# Tuning a minibinder against dihydroneopterin aldolase

The target is 7,8-dihydroneopterin aldolase, a bacterial enzyme of folate synthesis. The binding site spans several strands, where leucines lie among charged side chains, and an adjacent loop.

Target sequence: MGDIVEIKDLLLRTIIGTNDDERINRQDVLINIKMTTDTRTAGQSDDIEHTVNYRTVTKQVIQLVEHSSFLLVERLAEEIAAICLQTPRVEAVRVSVEKPGAVRFARSVGVTIDRVREPGVRQ

The starting design is a helical minibinder of 87 residues: MSEEEAREIIEILKRLVEEIEAGGDDKGRRRLAFLIARLAEAVARNNKGYLRHVLAFARRYLAEVRSLSEEVRAKAEEAIERLARYA

Backbone model:
């Protein structure tokens, strides 16, 4: 409990934001994902069936982001978190989505959310 | 790429970020400066795939930014081309 599987600095392009130019021009988004899981079984058994498949999660996140056109970074972050939490052995996730250079005088703006697997969901 | 070569190009990229930011604060400059900083981090990771990925973004933004001096643009182009030969 508390072990982290991380996807760091995933740089993608998407349609994001509410301004007219944002609805038609792709922007860079920088994504960081930390998935809380228990790695003891995989580490003790050397069995990939007992760990989080970060390659599969990454592929799913890329597909979502590059084909999306959300208005809010909060919504994009929620969808990314949902993908992570649907993945076997993921108990919780922290997702950060940033828009580099989107606002004057700031390097980036964005959101960071923490989500846990809902009670009663079998995983 | 040797550790010495990597440190040299990383310092070049860091100075380039400073020059871009010093010349103004428009959206294109902010995006380019961000990406040049990401290139420095990509070099430090010694990950050719990630470096190649970030280079593609940087090339696109450099072509779009109108406000760069010819000197800064030439430095950015040279740095990108040098990195492209390693990726």
């Amino acid at each position: 409990m508390g072990d982290i599987v991380e996807i760091k600095d995933l740089l993608l392009r998407t349609i994001i934001g509410t301004n007219d130019d944002e609805r038609i021009n792709r922007q860079d988004v920088l994504i960081n994902i930390k998935m809380t899981t228990d790695t003891r079984t995989a580490g003790q058994s050397d069995d990939i069936e007992h760990t989080v498949n970060y390659r599969t999660v990454t592929k799913q996140v890329i597909q979502l982001v590059e084909h999306s056109s959300f208005l809010l970074v909060e919504r994009l972050a929620e969808e990314i978190a949902a993908i992570c939490l649907q993945t076997p052995r993921v108990e919780a996730v922290r997702v950060s989505v940033e828009k580099p250079g989107a606002v004057r005088f700031a390097r980036s703006v964005g959101v960071t959310i923490d989500r846990v697997r809902e009670p009663g969901v079998r995983q | 790429m040797s550790e010495e070569e990597a440190r040299e190009i990383i310092e070049i990229l860091k100075r380039l970020v400073e020059e871009i930011e010093a010349g103004g604060d428009d959206k294109g400059r902010r995006r380019l400066a961000f990406l040049i900083a990401r290139l420095a981090e990509a070099v430090a990771r010694n990950n050719k795939g990630y470096l190649r990925h970030v280079l593609a973004f940087a090339r696109r933004y450099l072509a779009e930014v109108r406000s760069l001096s010819e000197e800064v643009r030439a430095k950015a182009e040279e740095a990108i081309e040098r990195l492209a030969r390693y990726a």

All structures and binding effects here are model predictions, and experiments might show something different. Each mutant is made from, and compared with, the best design so far, called the baseline.

## The binder's loop and the face over the strands

The first mutant combines Asp25Phe and Phe57Trp. Asp25, in a binder loop, rests against target Phe105 and hydrogen-bonds to its backbone. Phe57, on the binder's third helix, covers target Leu11, Leu12, Arg13 and Asp28. The binder with these mutations is a weaker predicted hit than the baseline. The model cannot place it reliably; either larger side chain might crowd the interface.

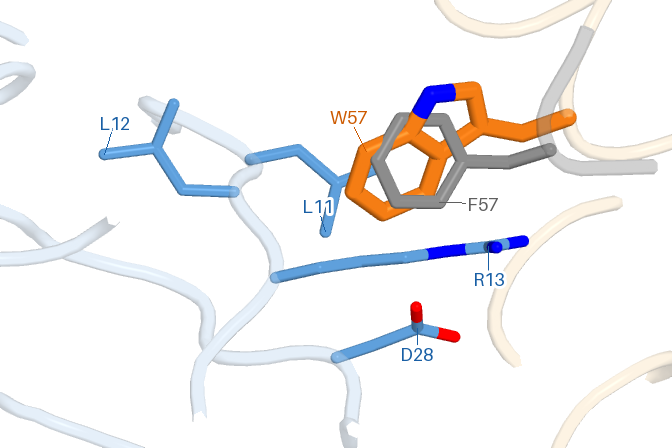
Phe57Trp beside target Leu11, Leu12, Arg13 and Asp28, with the old side chain gray, the new one orange and the target's residues blue. Dashes in these pictures mark polar contacts in a single prediction; the discussion ignores those that don't recur across predictions.

Next, Phe57Tyr comes with Arg45Ser. Arg45, on the binder's second helix, forms a salt bridge with target Asp9 but also lies near the positive target Lys8. Given this pair, the model expects essentially unaltered binding, and the baseline stays. Ser45 makes no lasting contact, while Tyr57 keeps most of the ring's packing and hydrogen-bonds to the backbone of target Leu11. Losing an attraction and a repulsion together may make Arg45 cheap to replace.

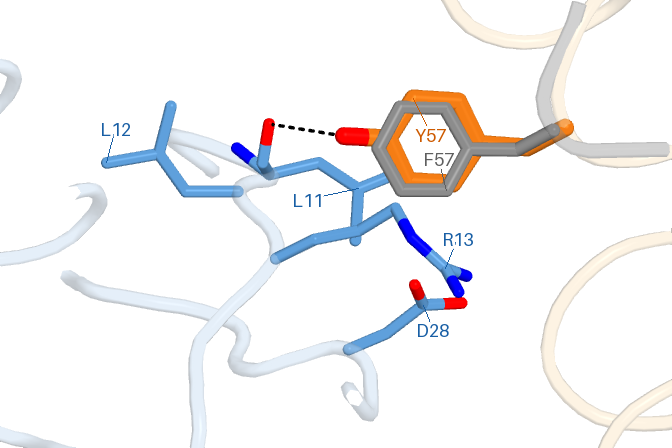
Phe57Tyr beside target Leu11, Leu12, Arg13 and Asp28.

Asp25Ser and Phe57Lys alter the binder's contact with target Phe105 and its ring over the strands. This mutant is predicted to perform like the baseline and is not kept. Ser25 hydrogen-bonds to target Arg104, and Lys57 lies against target Leu11 while forming a salt bridge with Asp28. Lysine's long hydrocarbon stem and charged tip may together make up for the ring.

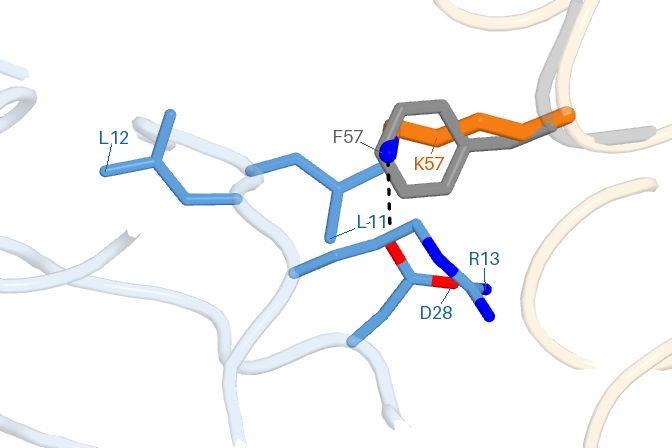
Phe57Lys beside target Leu11, Leu12, Arg13 and Asp28.

## Along the second and third helices

Phe34Tyr and Glu41Arg both fall on the binder's second helix. Phe34 sits against target Leu30 and Pro100, and Glu41 lies near the like-charged target Asp9. The result is a weaker predicted hit than the baseline, with no dependable placement. Reversing the charge looks helpful on paper, so the tyrosine hydroxyl may be unwelcome in a greasy spot, but the two effects cannot be separated.

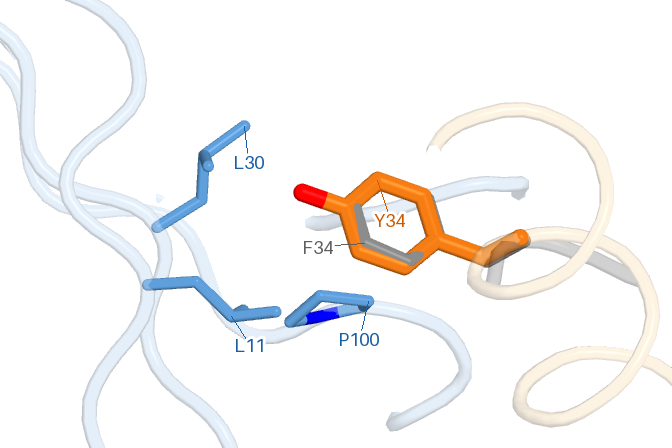
Phe34Tyr overlaid on the baseline pose, with target Leu11, Leu30 and Pro100.

Lys27Pro is paired with His53Gln. Lys27, on the binder's second helix, only grazes target Asp21 and Gly101, while His53, on the third, hydrogen-bonds to the backbone of target Leu11. The model expects diminished binding and finds no clear docking arrangement. Proline may distort the helix, or glutamine may fail to reproduce the histidine's bond.

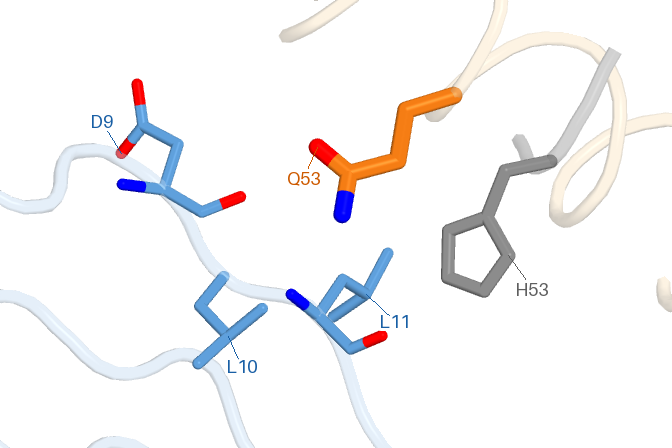
His53Gln beside target Asp9, Leu10 and Leu11.

Lys27Asp and Phe34Met change that same peripheral lysine and the ring against target Leu30 and Pro100. As modelled, this binder underperforms the baseline, and its position on the target is uncertain. Methionine is hydrophobic, but its flexible chain may be a poor substitute for a flat ring.

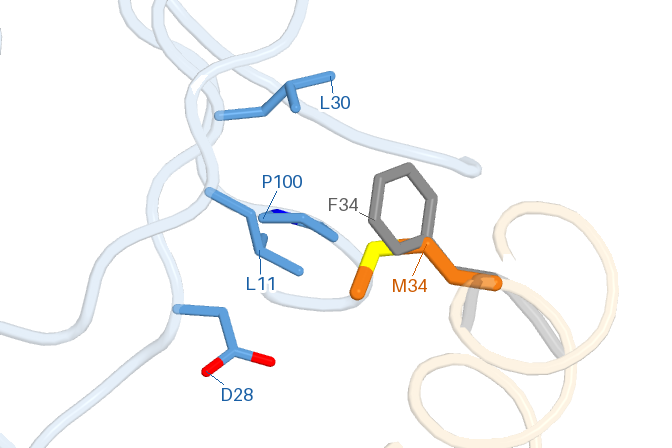
Phe34Met overlaid on the baseline pose, with target Leu11, Asp28, Leu30 and Pro100.

Lys27Asp then appears with Arg45Ser, replacing the binder's lysine near target Gly101 and an arginine paired with target Asp9. This is a comparable predicted hit, and the baseline stands. Asp27 just brushes target Gly101, and Ser45 has no stable partner. That Lys27Asp is tolerated here suggests Phe34Met is the larger problem in the previous mutant.

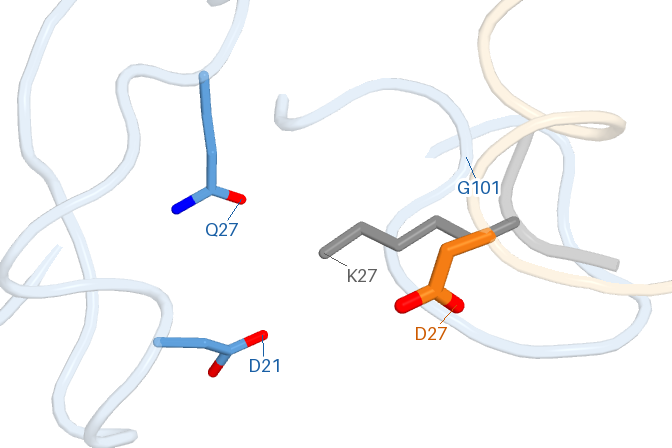
Lys27Asp beside target Asp21, Gln27 and Gly101.

Another mutant joins Lys27Asp, at the rim, with His53Gln, at the backbone bond to target Leu11. Given these mutations, expected binding is diminished, and no trustworthy pose emerges. Both mutants carrying His53Gln fare poorly, which hints that the histidine matters, though it is never changed alone.

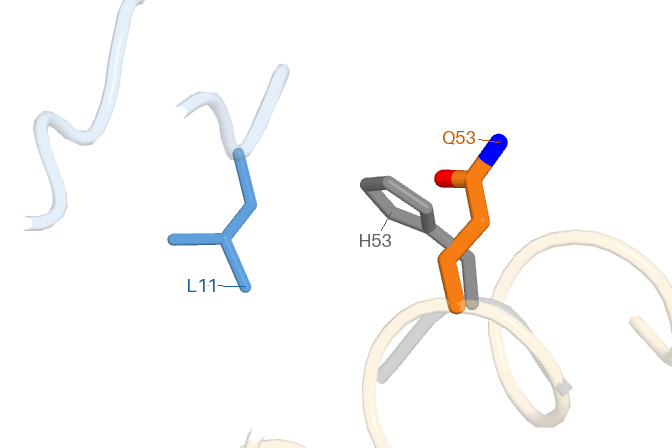
His53Gln overlaid on the baseline pose, with target Leu11.

Asp25Pro and Arg60Trp replace the binder's loop contact with target Phe105 and a third-helix arginine that leans on target Arg13 despite their shared charge. The mutant is computed to underperform the baseline. Without a reliable pose, contacts cannot say whether the stiffer loop or the bulky tryptophan is responsible.

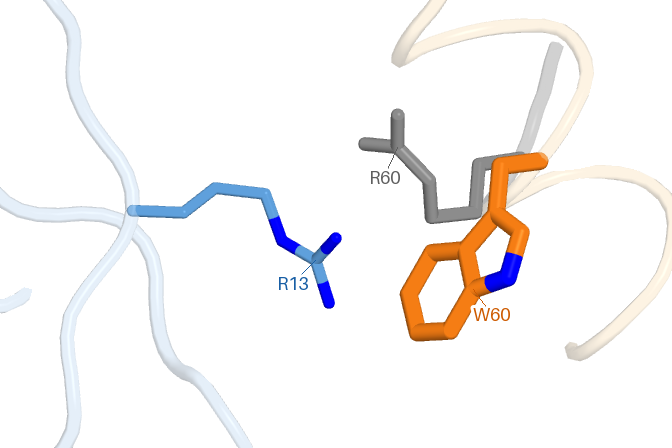
Arg60Trp overlaid on the baseline pose, with target Arg13.

Phe34Met and Phe57Glu exchange the binder's rings over target Leu30 and Leu11, respectively. This binder is a weaker predicted hit, with no settled binding mode. Aromatic packing is presumably lost, and the glutamate may also repel target Asp28.

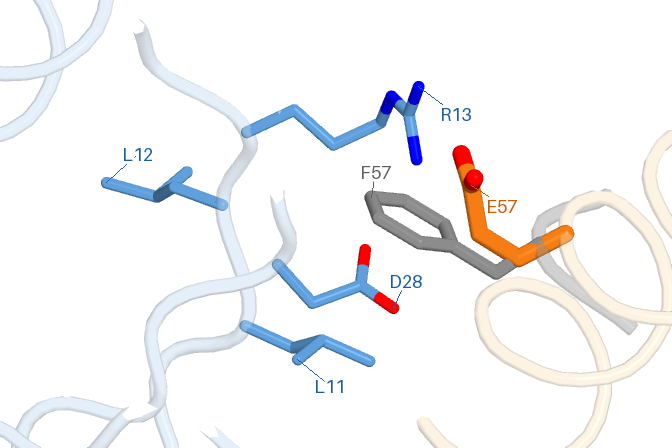
Phe57Glu beside target Leu11, Leu12, Arg13 and Asp28.

## The charged borders of the strands

Lys27Gln comes with Tyr61Arg. Binder Lys27 skims target Asp21 and Gly101, while Tyr61, on the third helix, touches and hydrogen-bonds to target Asp28. The model expects greatly improved binding, and this mutant becomes the baseline.

Binder Gln27 hydrogen-bonds to the backbone of target Gly101. Arg61 forms a salt bridge with target Asp28 and bonds to the backbone of target Arg26. Elsewhere, binder Arg31 reaches target Gln27 and binder Val54 meets target Leu11, although binder Asp25 loses its packing against Phe105 of the target. Anchoring both sides of the site plausibly explains the gain, but neither mutation can take sole credit.

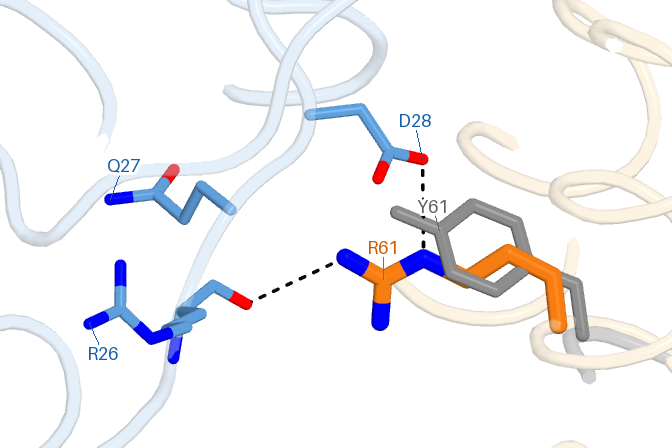
Tyr61Arg beside target Arg26, Gln27 and Asp28.

Glu21Arg and Arg38Glu are both charge reversals. In the new baseline, Glu21 on the binder's first helix pairs with target Arg107, and Arg38 on the second pairs with target Asp9 and touches Leu30. The mutant is predicted to underperform the baseline by a wide margin. Arg21 has no steady partner, and Glu38 turns to target Arg107. Binder Phe34, Tyr50 and Val54 lose contacts with target Leu30, Asp9 and Leu11, respectively, so the new salt bridge apparently cannot offset a looser hold on the strands.

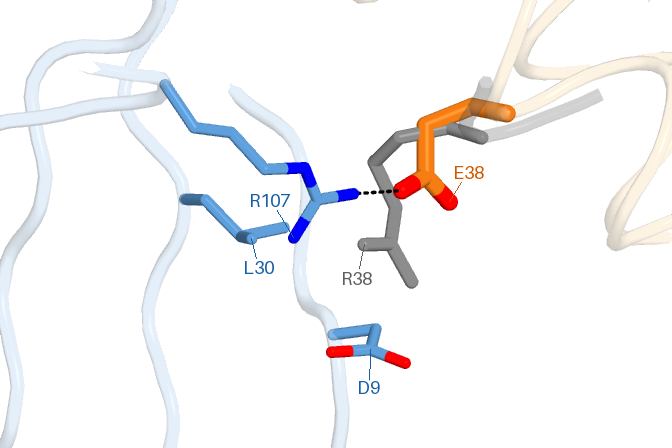
Arg38Glu beside target Asp9, Leu30 and Arg107.

Glu21Gln and Phe57Asp replace the binder's partner for target Arg107 and its ring over target Leu11, Leu12, Arg13 and Asp28. This is a far weaker predicted hit than the baseline. Gln21 loses the salt bridge. Asp57 gains one with target Arg13, but gives up the leucines and sits near the negative target Asp28. Lost packing, repulsion and the missing Arg107 bridge could all contribute.

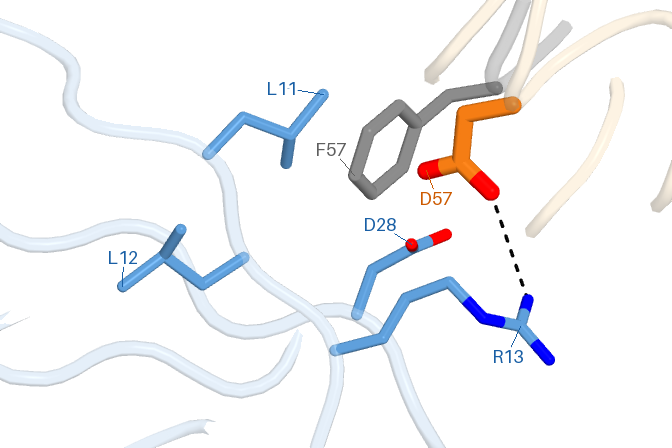
Phe57Asp beside target Leu11, Leu12, Arg13 and Asp28.

Arg45Ser and Arg60Asp remove binder arginines that pair with target Asp9 and press against target Arg13, respectively. Given this pair, the model expects improved binding, and both mutations enter the baseline. Ser45 again has no regular contact, Asp60 forms a salt bridge with target Arg13, and binder Asp25 regains its hold on target Phe105. Since earlier mutants with Arg45Ser change little, turning repulsion into attraction at position 60 is the likelier explanation, though it is not tested alone.

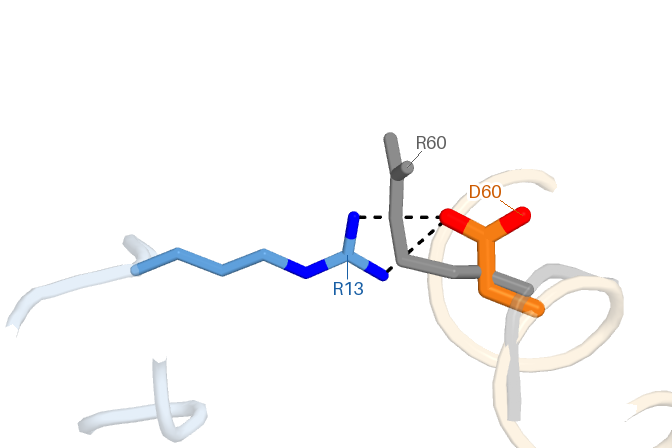
Arg60Asp beside target Arg13.

## Around the target's loop

Asp25Glu lengthens the binder side chain touching target Phe105, and Phe34Gln replaces the ring now resting on target Leu30, Pro100 and Arg107. In the prediction, this binder falls far short of the baseline and cannot be docked with confidence. A polar amide probably suits that patch poorly, although the longer loop residue may also be at fault.

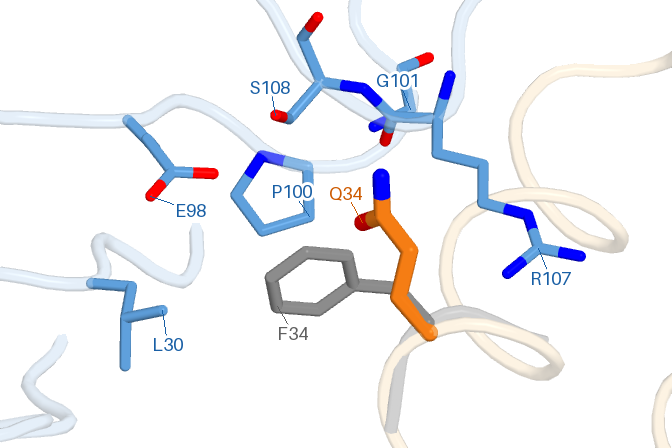
Phe34Gln overlaid on the baseline pose, with target Leu30, Glu98, Pro100, Gly101, Arg107 and Ser108.

Glu21Tyr is combined with Arg30Lys. Binder Glu21 pairs with target Arg107, while Arg30, on the second helix, lies along target Gly101, Val103 and Arg104 and bonds to the backbone of Gly101 and Val103. This binder is a stronger predicted hit and becomes the baseline.

Tyr21 lies against target Arg107, whose salt bridge passes to binder Glu18. Lys30 hydrogen-bonds to the backbone of target Val103 and Ala106, and binder Phe34 gains contact with target Glu98. Lysine's compact tip may fit the loop better, or the benefit may come from giving Arg107 both a ring and a countercharge.

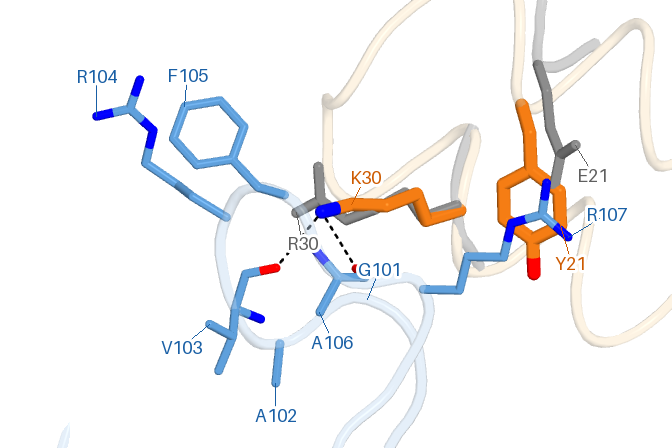
Arg30Lys and Glu21Tyr beside the target loop from Gly101 to Arg107.

## What this target wants

The best design overall carries Glu21Tyr, Lys27Gln, Arg30Lys, Arg45Ser, Arg60Asp and Tyr61Arg, and is predicted to bind far better than the start.

Final sequence: MSEEEAREIIEILKRLVEEIYAGGDDQGRKRLAFLIARLAEAVASNNKGYLRHVLAFARDRLAEVRSLSEEVRAKAEEAIERLARYA

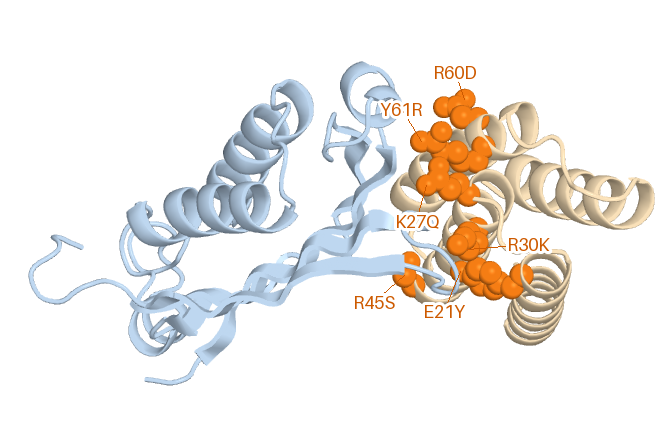
The whole final complex, with the target pale blue, the binder pale orange and side chains that differ from the start as orange spheres.

The predictions favor a hydrophobic center, with binder Phe34 on target Leu30 and Pro100, and binder Leu35, Val54 and Phe57 around target Leu11. Around it they favor complementary charges: binder Arg38, Asp60, Arg61 and Glu18 face target Asp9, Arg13, Asp28 and Arg107, respectively, with binder Tyr21 also against Arg107.

They also favor polar groups that reach the target's exposed backbone. Binder Asp25, Gln27 and Lys30 serve the target loop from Gly101 to Ala106, while binder Tyr50 and His53 serve target Asp9 and Leu11. Binder position 45 appears not to need a contact.

Because the mutations come in pairs, the cautions are inferences. Every mutant that replaces binder Phe34 or His53, or reverses the charge of Arg38, has poorer predicted binding, as do those with phenylalanine, proline or glutamate at position 25. At binder position 57, the predictions tolerate tyrosine or lysine, which still cover target Leu11, and argue against tryptophan or an acid beside target Asp28.